The target is a Nudix hydrolase domain-containing protein from Ammoniphilus.

Target sequence: MAEKIVQENPDQHIYLTFSPDLFSERPDHVLVIPIYEGKLLFTCHSERGWELPGGKIEPGETASQATIRETWEETGATILAPKQIGEYRVESNEQVGFIKAIYLAKVVSIGPRPKGFETDDAALFGLDINTNQPQFSPYMKDIVFASIQKKLGTEIQLPT

Starting nanobody, numbered sequentially along the chain: QVQLVESGGGLVQPRGSLRLSCAASGFTSNIIFMSWYRQAPGKEREMVSTILIAGDRTNYSDSVKGRFTISRDNAKNTVYLHMNSLKPEDTAVYYCNARLVNGNPWGQGTQVTVSS

In silico complex, binder last:
């Protein structure tokens, strides 16, 4: 599968791929798509609103390990068998952004959200959720989320 | 498989101290992070503290910050919970938990009782 370049506006380009052959060996961040009983598990960031879990990969941590950790920290969920399905970065004005690995994962249980971390809440949404509403994070309003949403609806076998 | 065994629980006076231990055995190199939880009678189980194996980053619930310290002895595959300034509210069964890529084992639990 070839790299897909998606332009959001004249000063910003998103480089997005769902092809494993193009995945970086050392991504900087993870974006997690946690699936529970056919629904998406979101976290409510205290400043940005509702979004998919994710964050920085810590030194000495693999992307898969970061995926498991970030999902638990932000939602209290236990996930199984995270699989990288995509990767993207955002560039503007000749600056290369952080590389974000996109992981799909089955939620096997949702426990109490651990306290002392950055997020305020967690909730389940349908795969077809309209994220252009004010309560959703700006990160859920770009072409990356729209592309993920399209993939989940047509091409990716959801974990059961 | 990873197996976890807690020890160190007991009866202690208020403002006293205890050290809990959680010894891990089996394929311990696959552990991502380890946690202490506690559950008092009639209450939901709650996270007390975590330690991320990569870099030994720690996190604490607000109820124990400044009183409890989580630490790890890599050579012994053991995680400790150092509990100071204990209160009757800390009375609970304390459980060790480990998170692996493909597993989430629990220990059997150890009782901590802080007398009033």
């Amino acid at each position: 599968m070839a790299e897909k370049i998606v332009q959001e506006n004249p000063d910003q380009h998103i480089y997005l791929t769902f092809s494993p052959d193009l995945f970086s060996e050392r991504p900087d961040h993870v974006l997690v798509i946690p699936i529970y009983e056919g629904k998406l598990l979101f976290t409510c960031h205290s400043e940005r609103g509702w979004e998919l879990p994710g964050g920085k990969i810590e030194p000495g941590e693999t992307a898969s390990q970061a995926t498991i950790r970030e999902t638990w920290e932000e939602t209290g969920a236990t996930i199984l068998a995270p699989k990288q399905i995509g990767e993207y970065r955002v560039e503007s004005n000749e600056q290369v952004g952080f590389i974000k690995a996109i992981y799909l994962a089955k939620v096997v249980s949702i426990g109490p959200r651990p306290k002392g971390f950055e997020t305020d809440d967690a909730a389940l949404f349908g795969l077809d959720i309209n994220t252009n509403q004010p309560q959703f994070s700006p990160y859920m309003k770009d072409i990356v989320f729209a592309s993920i949403q399209k993939k989940l609806g047509t091409e990716i076998q959801l974990p059961t | 498989q990873v197996q976890l065994v807690e020890s160190g629980g007991g009866l202690v006076q208020p403002r006293g101290s205890l050290r809990l231990s959680c010894a891990a055995s089996g394929f311990t190199s696959n552990i991502i992070f380890m946690s202490w939880y506690r559950q008092a009678p009639g209450k939901e189980r709650e996270m007390v503290s975590t330690i991320l194996i990569a870099g030994d980053r720690t996190n604490y619930s607000d109820s124990v910050k400044g009183r409890f310290t989580i630490s790890r002895d890599n050579a012994k595959n053991t995680v400790y919970l150092h509990m100071n300034s204990l209160k009757p509210e800390d009375t609970a069964v304390y459980y060790c938990n480990a998170r692996l890529v493909n597993g989430n084992p629990w220990g059997q639990g150890t009782q901590v009782t802080v007398s009033s």

All structures and outcomes described here are predictions from a structural model, and none has been measured.

## Mutant 1: Ile32→His and Thr50→Val

The binder's Ile32, in CDR1, rests against Gln65 and Ile68 of a target helix, while Thr50, in CDR2, meets Trp72 of the same helix. Substituting both is disfavored by the calculation, and the starting design remains the running best. The model cannot place the mutant reliably, so neither substitution can be singled out.

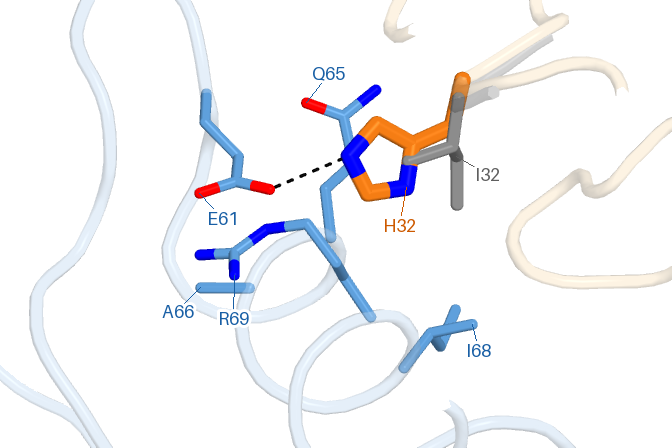
Ile32→His near target Gln65, Ile68 and Arg69, with the old side chain gray, the new one orange and target residues blue. Throughout, dashed lines are the polar contacts of just the one model drawn; the text follows the consensus of the predictions, so the two can differ.

## Mutant 2: Ile32→Leu and Thr50→Asn

The same helix-facing positions now receive an isomer of isoleucine and a polar amide. This pair is strongly disfavored, again with no dependable binding geometry. Since leucine keeps the hydrophobic character of position 32, either its exact shape matters or asparagine is a poor neighbor for the target's Trp72.

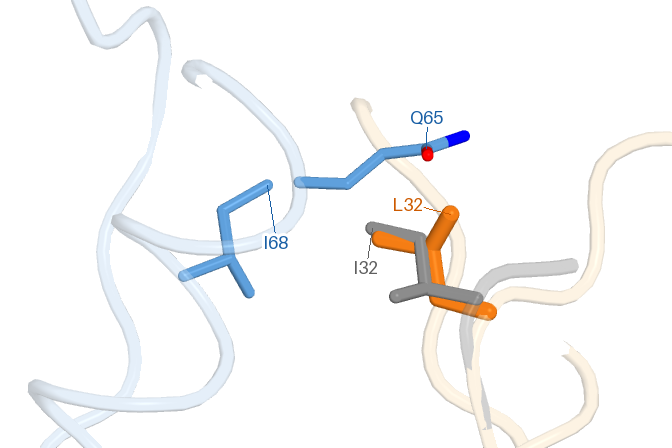
Ile32→Leu beside target Gln65 and Ile68.

## Mutant 3: Leu52→Thr and Arg57→Lys

In CDR2, Leu52 touches the target's Glu58 and Arg69. The binder's Arg57 forms salt bridges with target Glu58 and Glu73, close to the like charge of Arg69. The calculation disfavors the mutant. The binder shifts, Thr52 retains only Arg69, and Lys57 pairs with Glu73 but not Glu58. Lysine's compact charge may span the two carboxylates less well than a guanidinium group, although Thr52 could also contribute.

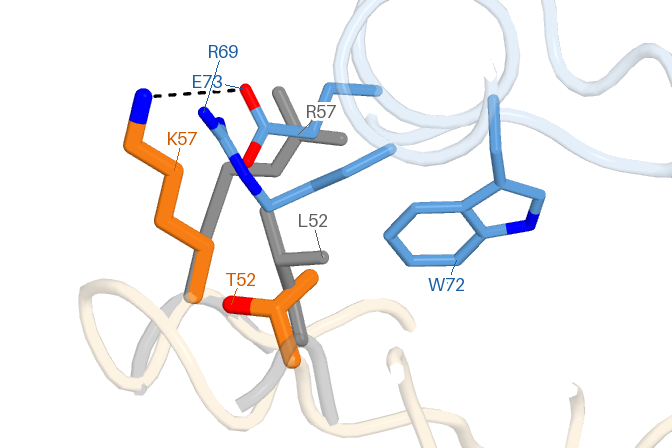
Arg57→Lys and Leu52→Thr near target Arg69, Trp72 and Glu73, with the old binder superposed on the new pose.

## Mutant 4: Arg99→Leu

Arg99, in CDR3, lies against the target's Ile68 and hydrogen-bonds to the backbone of Ile79 in a strand. Leucine here is strongly disfavored by the calculation, and no convincing complex emerges. It offers hydrocarbon but lacks arginine's reach and hydrogen-bond donors, which this site probably needs.

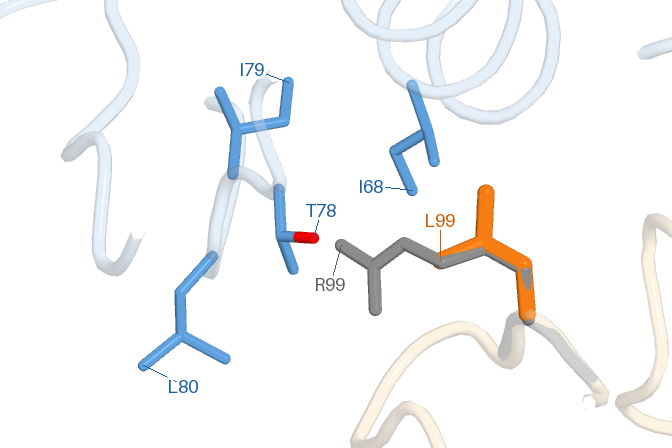
Arg99→Leu superposed on the earlier pose, near target Ile68, Thr78, Ile79 and Leu80.

## Mutant 5: Val101→Asp

Val101, also in CDR3, makes a nonpolar contact with the target's Ile68. The calculation strongly favors aspartate, and this mutant becomes the running best. Asp101 only grazes target Gln65, Ile68 and Leu80 in this model, so its contacts do not explain the gain.

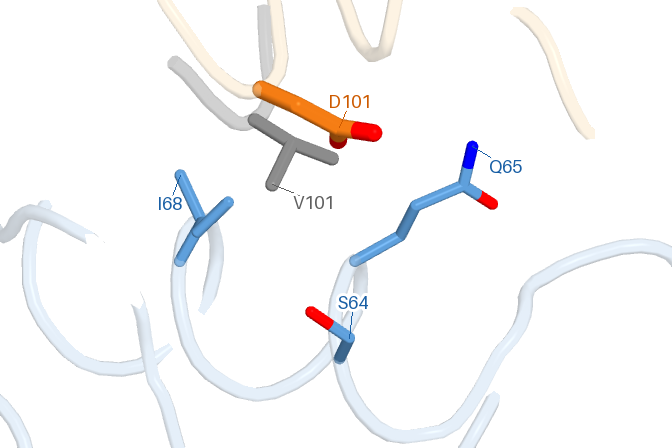
Val101→Asp beside target Ser64, Gln65 and Ile68.

## Mutant 6: Gly55→Ser and Arg99→Leu

Gly55, in CDR2, brushes Pro59 in a target loop, and the binder's Arg99 links target Ile68 with the Ile79 backbone. The combination is strongly disfavored. The binder docks differently, with Leu99 against target Ile129, Gln133 and Phe136, and Ser55 just reaching Asp121. Leu99 was damaging alone, so the result says little about serine.

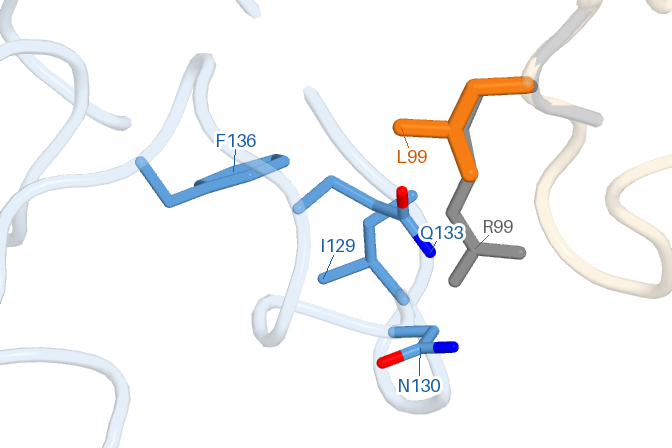
Arg99→Leu near target Ile129, Gln133 and Phe136, with the old binder superposed on the new pose.

## Mutant 7: Phe33→Leu and Asn102→Gly

Phe33, in CDR1, sits against the target's Arg69 and Trp72, whereas Asn102, in CDR3, has no lasting partner. Favored by the calculation, this mutant joins Asp101 with both new substitutions as the running best.

Leu33 keeps the same helix contacts, and Gly102 forms a backbone-to-backbone hydrogen bond with target Ile79. The binder's Arg99 gives up its own bond to Ile79 and settles against Trp72, while Arg57 lies closer against target Glu58 and Arg69. Glycine's flexibility may let CDR3 meet the strand, but its effect cannot be separated from that of leucine.

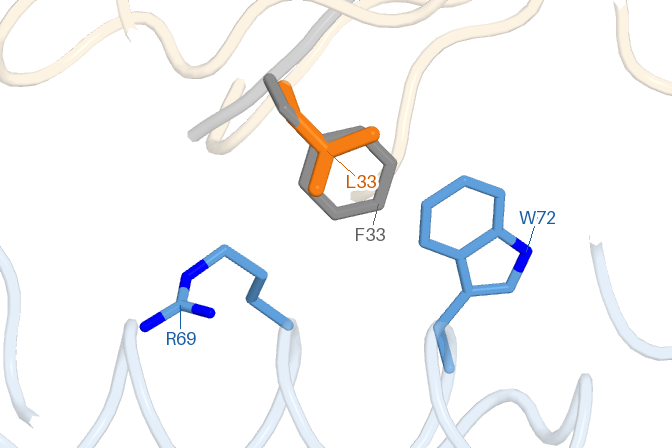
Phe33→Leu against target Arg69 and Trp72.

## Mutant 8: Asn104→Arg

Asn104, in CDR3, makes only glancing contact with the target's Thr78. The calculation strongly disfavors arginine and finds no trustworthy placement for the binder. So light a contact hardly accounts for this, though a long, charged side chain may be difficult to accommodate beside the strand.

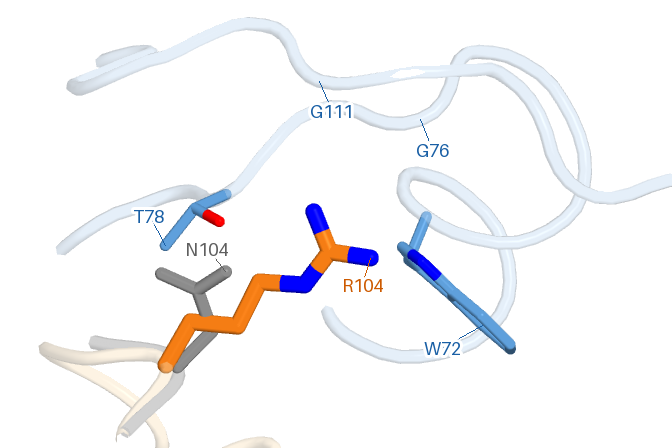
Asn104→Arg superposed on the earlier pose, near target Trp72, Thr78 and Gly111.

## Mutant 9: Arg57→Gly and Gly102→Lys

The binder's Arg57 bridges target Glu58 and Glu73, and its Gly102 bonds to the Ile79 backbone. This mutant is strongly disfavored. In a different binding orientation, Gly57 merely skims target Trp72 and Lys102 finds no steady partner. Polar anchors in both CDR2 and CDR3 are lost, and either loss could be responsible.

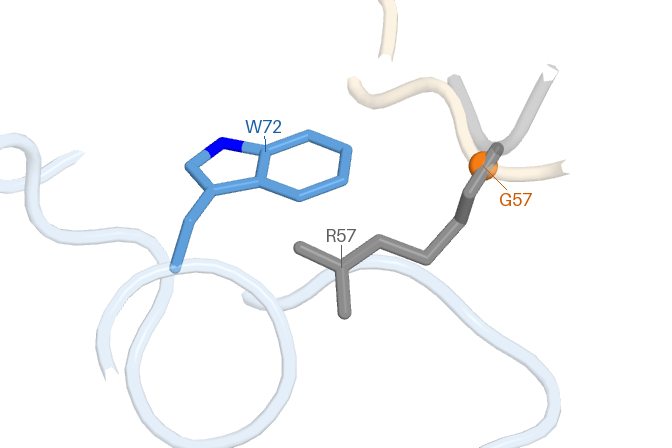
Arg57→Gly near target Trp72, with the old binder superposed on the new pose.

## Mutant 10: Ser35→Glu and Arg57→Ser

Ser35, in CDR1, lightly touches the target's Trp72, and the binder's Arg57 pairs with Glu58 and Glu73. The calculation comes out strongly against the pair, leaving the binder's position uncertain. Serine cannot replace the salt bridges, and glutamate adds negative charge facing an already acidic region, so both may do harm.

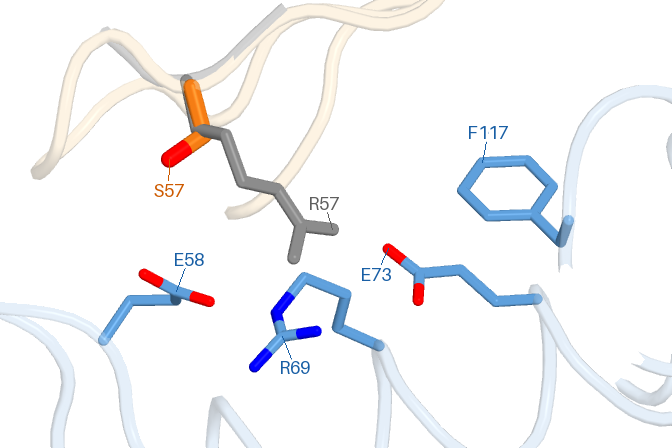
Arg57→Ser superposed on the earlier pose, near target Glu58, Arg69 and Glu73.

## Mutant 11: Asp101→Thr and Gly102→Arg

In the running best, Asp101 now rests on the target's Ile68 and hydrogen-bonds to the backbone of Ala81, next to the bond between binder Gly102 and target Ile79. Replacing both is strongly disfavored by the calculation. Thr101 only brushes Ile68, Arg102 leans on target Leu80, and both hydrogen bonds disappear. The new side-chain contact seems a poor exchange for that attachment to the backbone.

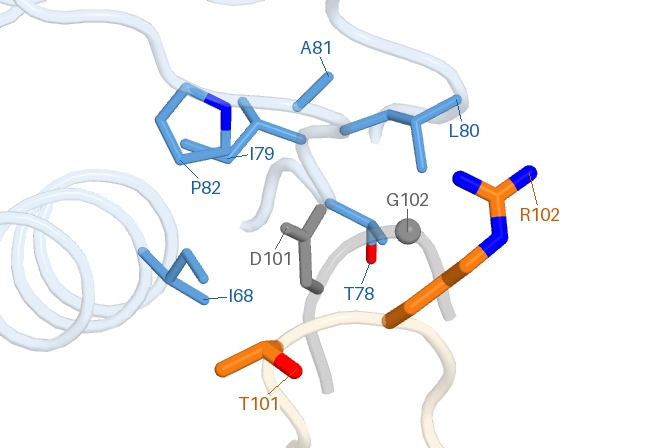
Asp101→Thr and Gly102→Arg near target Ile68, Ile79, Leu80 and Ala81.

## Mutant 12: Gly103→Asp and Asn104→Asp

Both of these CDR3 residues lie just within reach of the target's Thr78. The double aspartate is disfavored. The binder adopts another orientation, with Asp104 against target Leu80 and Asp103 making no stable contact. Crowding more negative charge near the binder's Asp101, or losing a glycine, may alter the loop's shape.

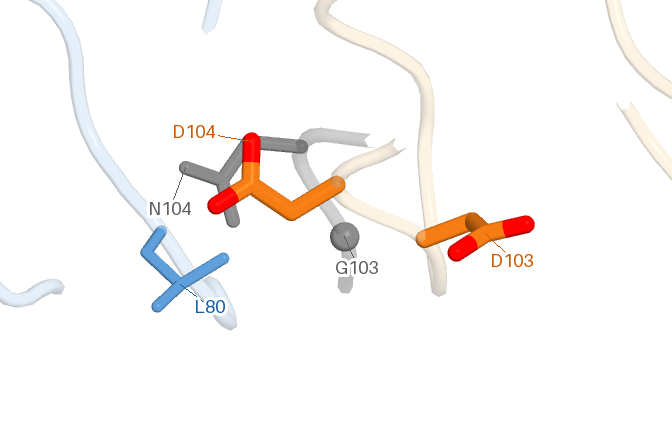
Gly103→Asp and Asn104→Asp near target Leu80, with the old binder superposed on the new pose.

## Mutant 13: Asp101→Val

This substitution restores the original residue where Asp101 touches target Ile68 and bonds to the Ala81 backbone. The calculation strongly disfavors the reversion. Val101 still meets Ile68 but cannot make the hydrogen bond. The binder also loses the bond from Gly102 to target Ile79 and the contact of Thr50 with Trp72. Aspartate therefore appears to hold its neighbors in register as well as making a bond of its own.

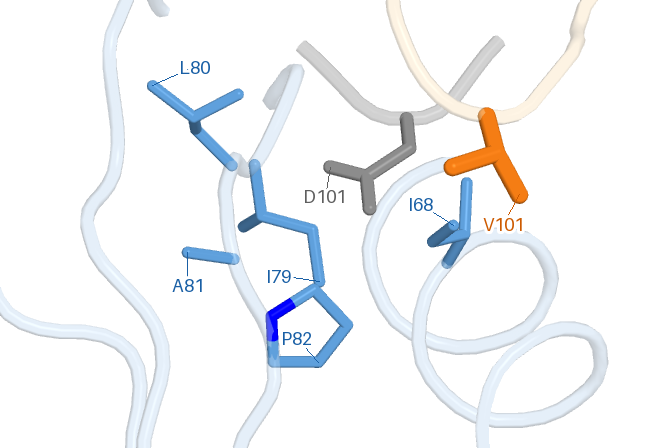
Asp101→Val near target Ile68, Ile79 and Ala81.

## Mutant 14: Arg57→Ile

Here Arg57, the binder's partner for target Glu58 and Glu73, is changed alone. Isoleucine is strongly disfavored by the calculation. It still touches Glu58 but forms no salt bridge. Pairing with the two glutamates apparently outweighs any repulsion from the target's Arg69, consistent with the lysine, glycine and serine mutants.

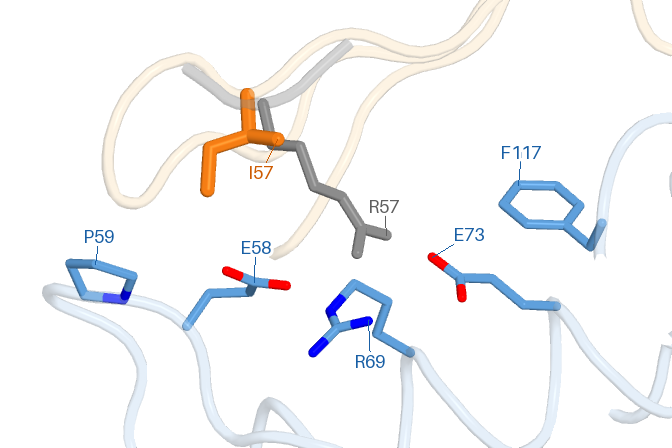
Arg57→Ile near target Glu58, Arg69 and Glu73.

## Mutant 15: Leu52→Val and Gly55→Ser

In the running best, Leu52 contacts the target's Glu58, Glu61 and Arg69, and Gly55 grazes Pro59. The calculation favors this mutant, and both substitutions are kept. Val52 touches only Arg69, while Ser55 lies against Glu58 and hydrogen-bonds to it. A hydroxyl plausibly suits this acidic loop better than leucine's hydrocarbon, though neither substitution is tested alone.

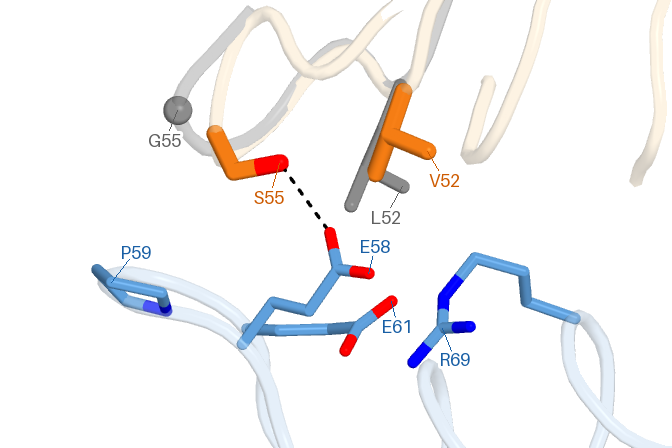
Leu52→Val and Gly55→Ser near target Glu58, Pro59, Glu61 and Arg69.

## The final design

Mutant 15 is the best design overall, strongly favored over the start and with a confidently predicted interface. It carries Phe33→Leu, Leu52→Val, Gly55→Ser, Val101→Asp and Asn102→Gly.

Final sequence: QVQLVESGGGLVQPRGSLRLSCAASGFTSNIILMSWYRQAPGKEREMVSTIVIASDRTNYSDSVKGRFTISRDNAKNTVYLHMNSLKPEDTAVYYCNARLDGGNPWGQGTQVTVSS

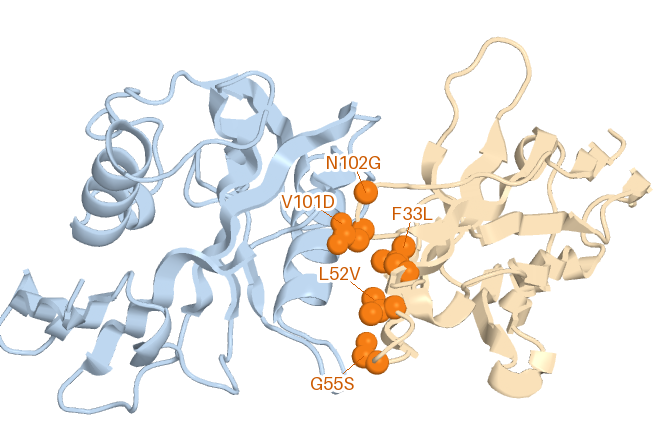
The final complex, with the target pale blue, the binder pale orange and side chains that differ from the start as orange spheres.

## What this target wants

Along the target helix bearing Gln65, Ile68, Arg69 and Trp72, the predictions favor modest, largely nonpolar binder side chains: Ile32, Leu33, Thr50 and Val52. These positions were changed only in pairs, so their individual preferences are less certain.

At the target's acidic patch, the predictions favor binder Arg57 bridging Glu58 and Glu73, with the hydroxyl of Ser55 also engaging Glu58. Nearby, binder Ala54 meets target Gly60 and Glu61, and Asn59 meets Phe117.

Along the target's strand and the loop that follows, they favor hydrogen bonds from CDR3. Asp101, the best-supported substitution, bonds to the Ala81 backbone, and Gly102 to the Ile79 backbone. Arg99 and Asn104 bond to Thr78, with Arg99 also resting on Ile68 and Trp72.

The predictions argue against hydrophobic replacements at binder positions 57, 99 and 101, and against arginine at 104. Less conclusively, they disfavor long basic side chains at 102 and added acids at 103 and 104.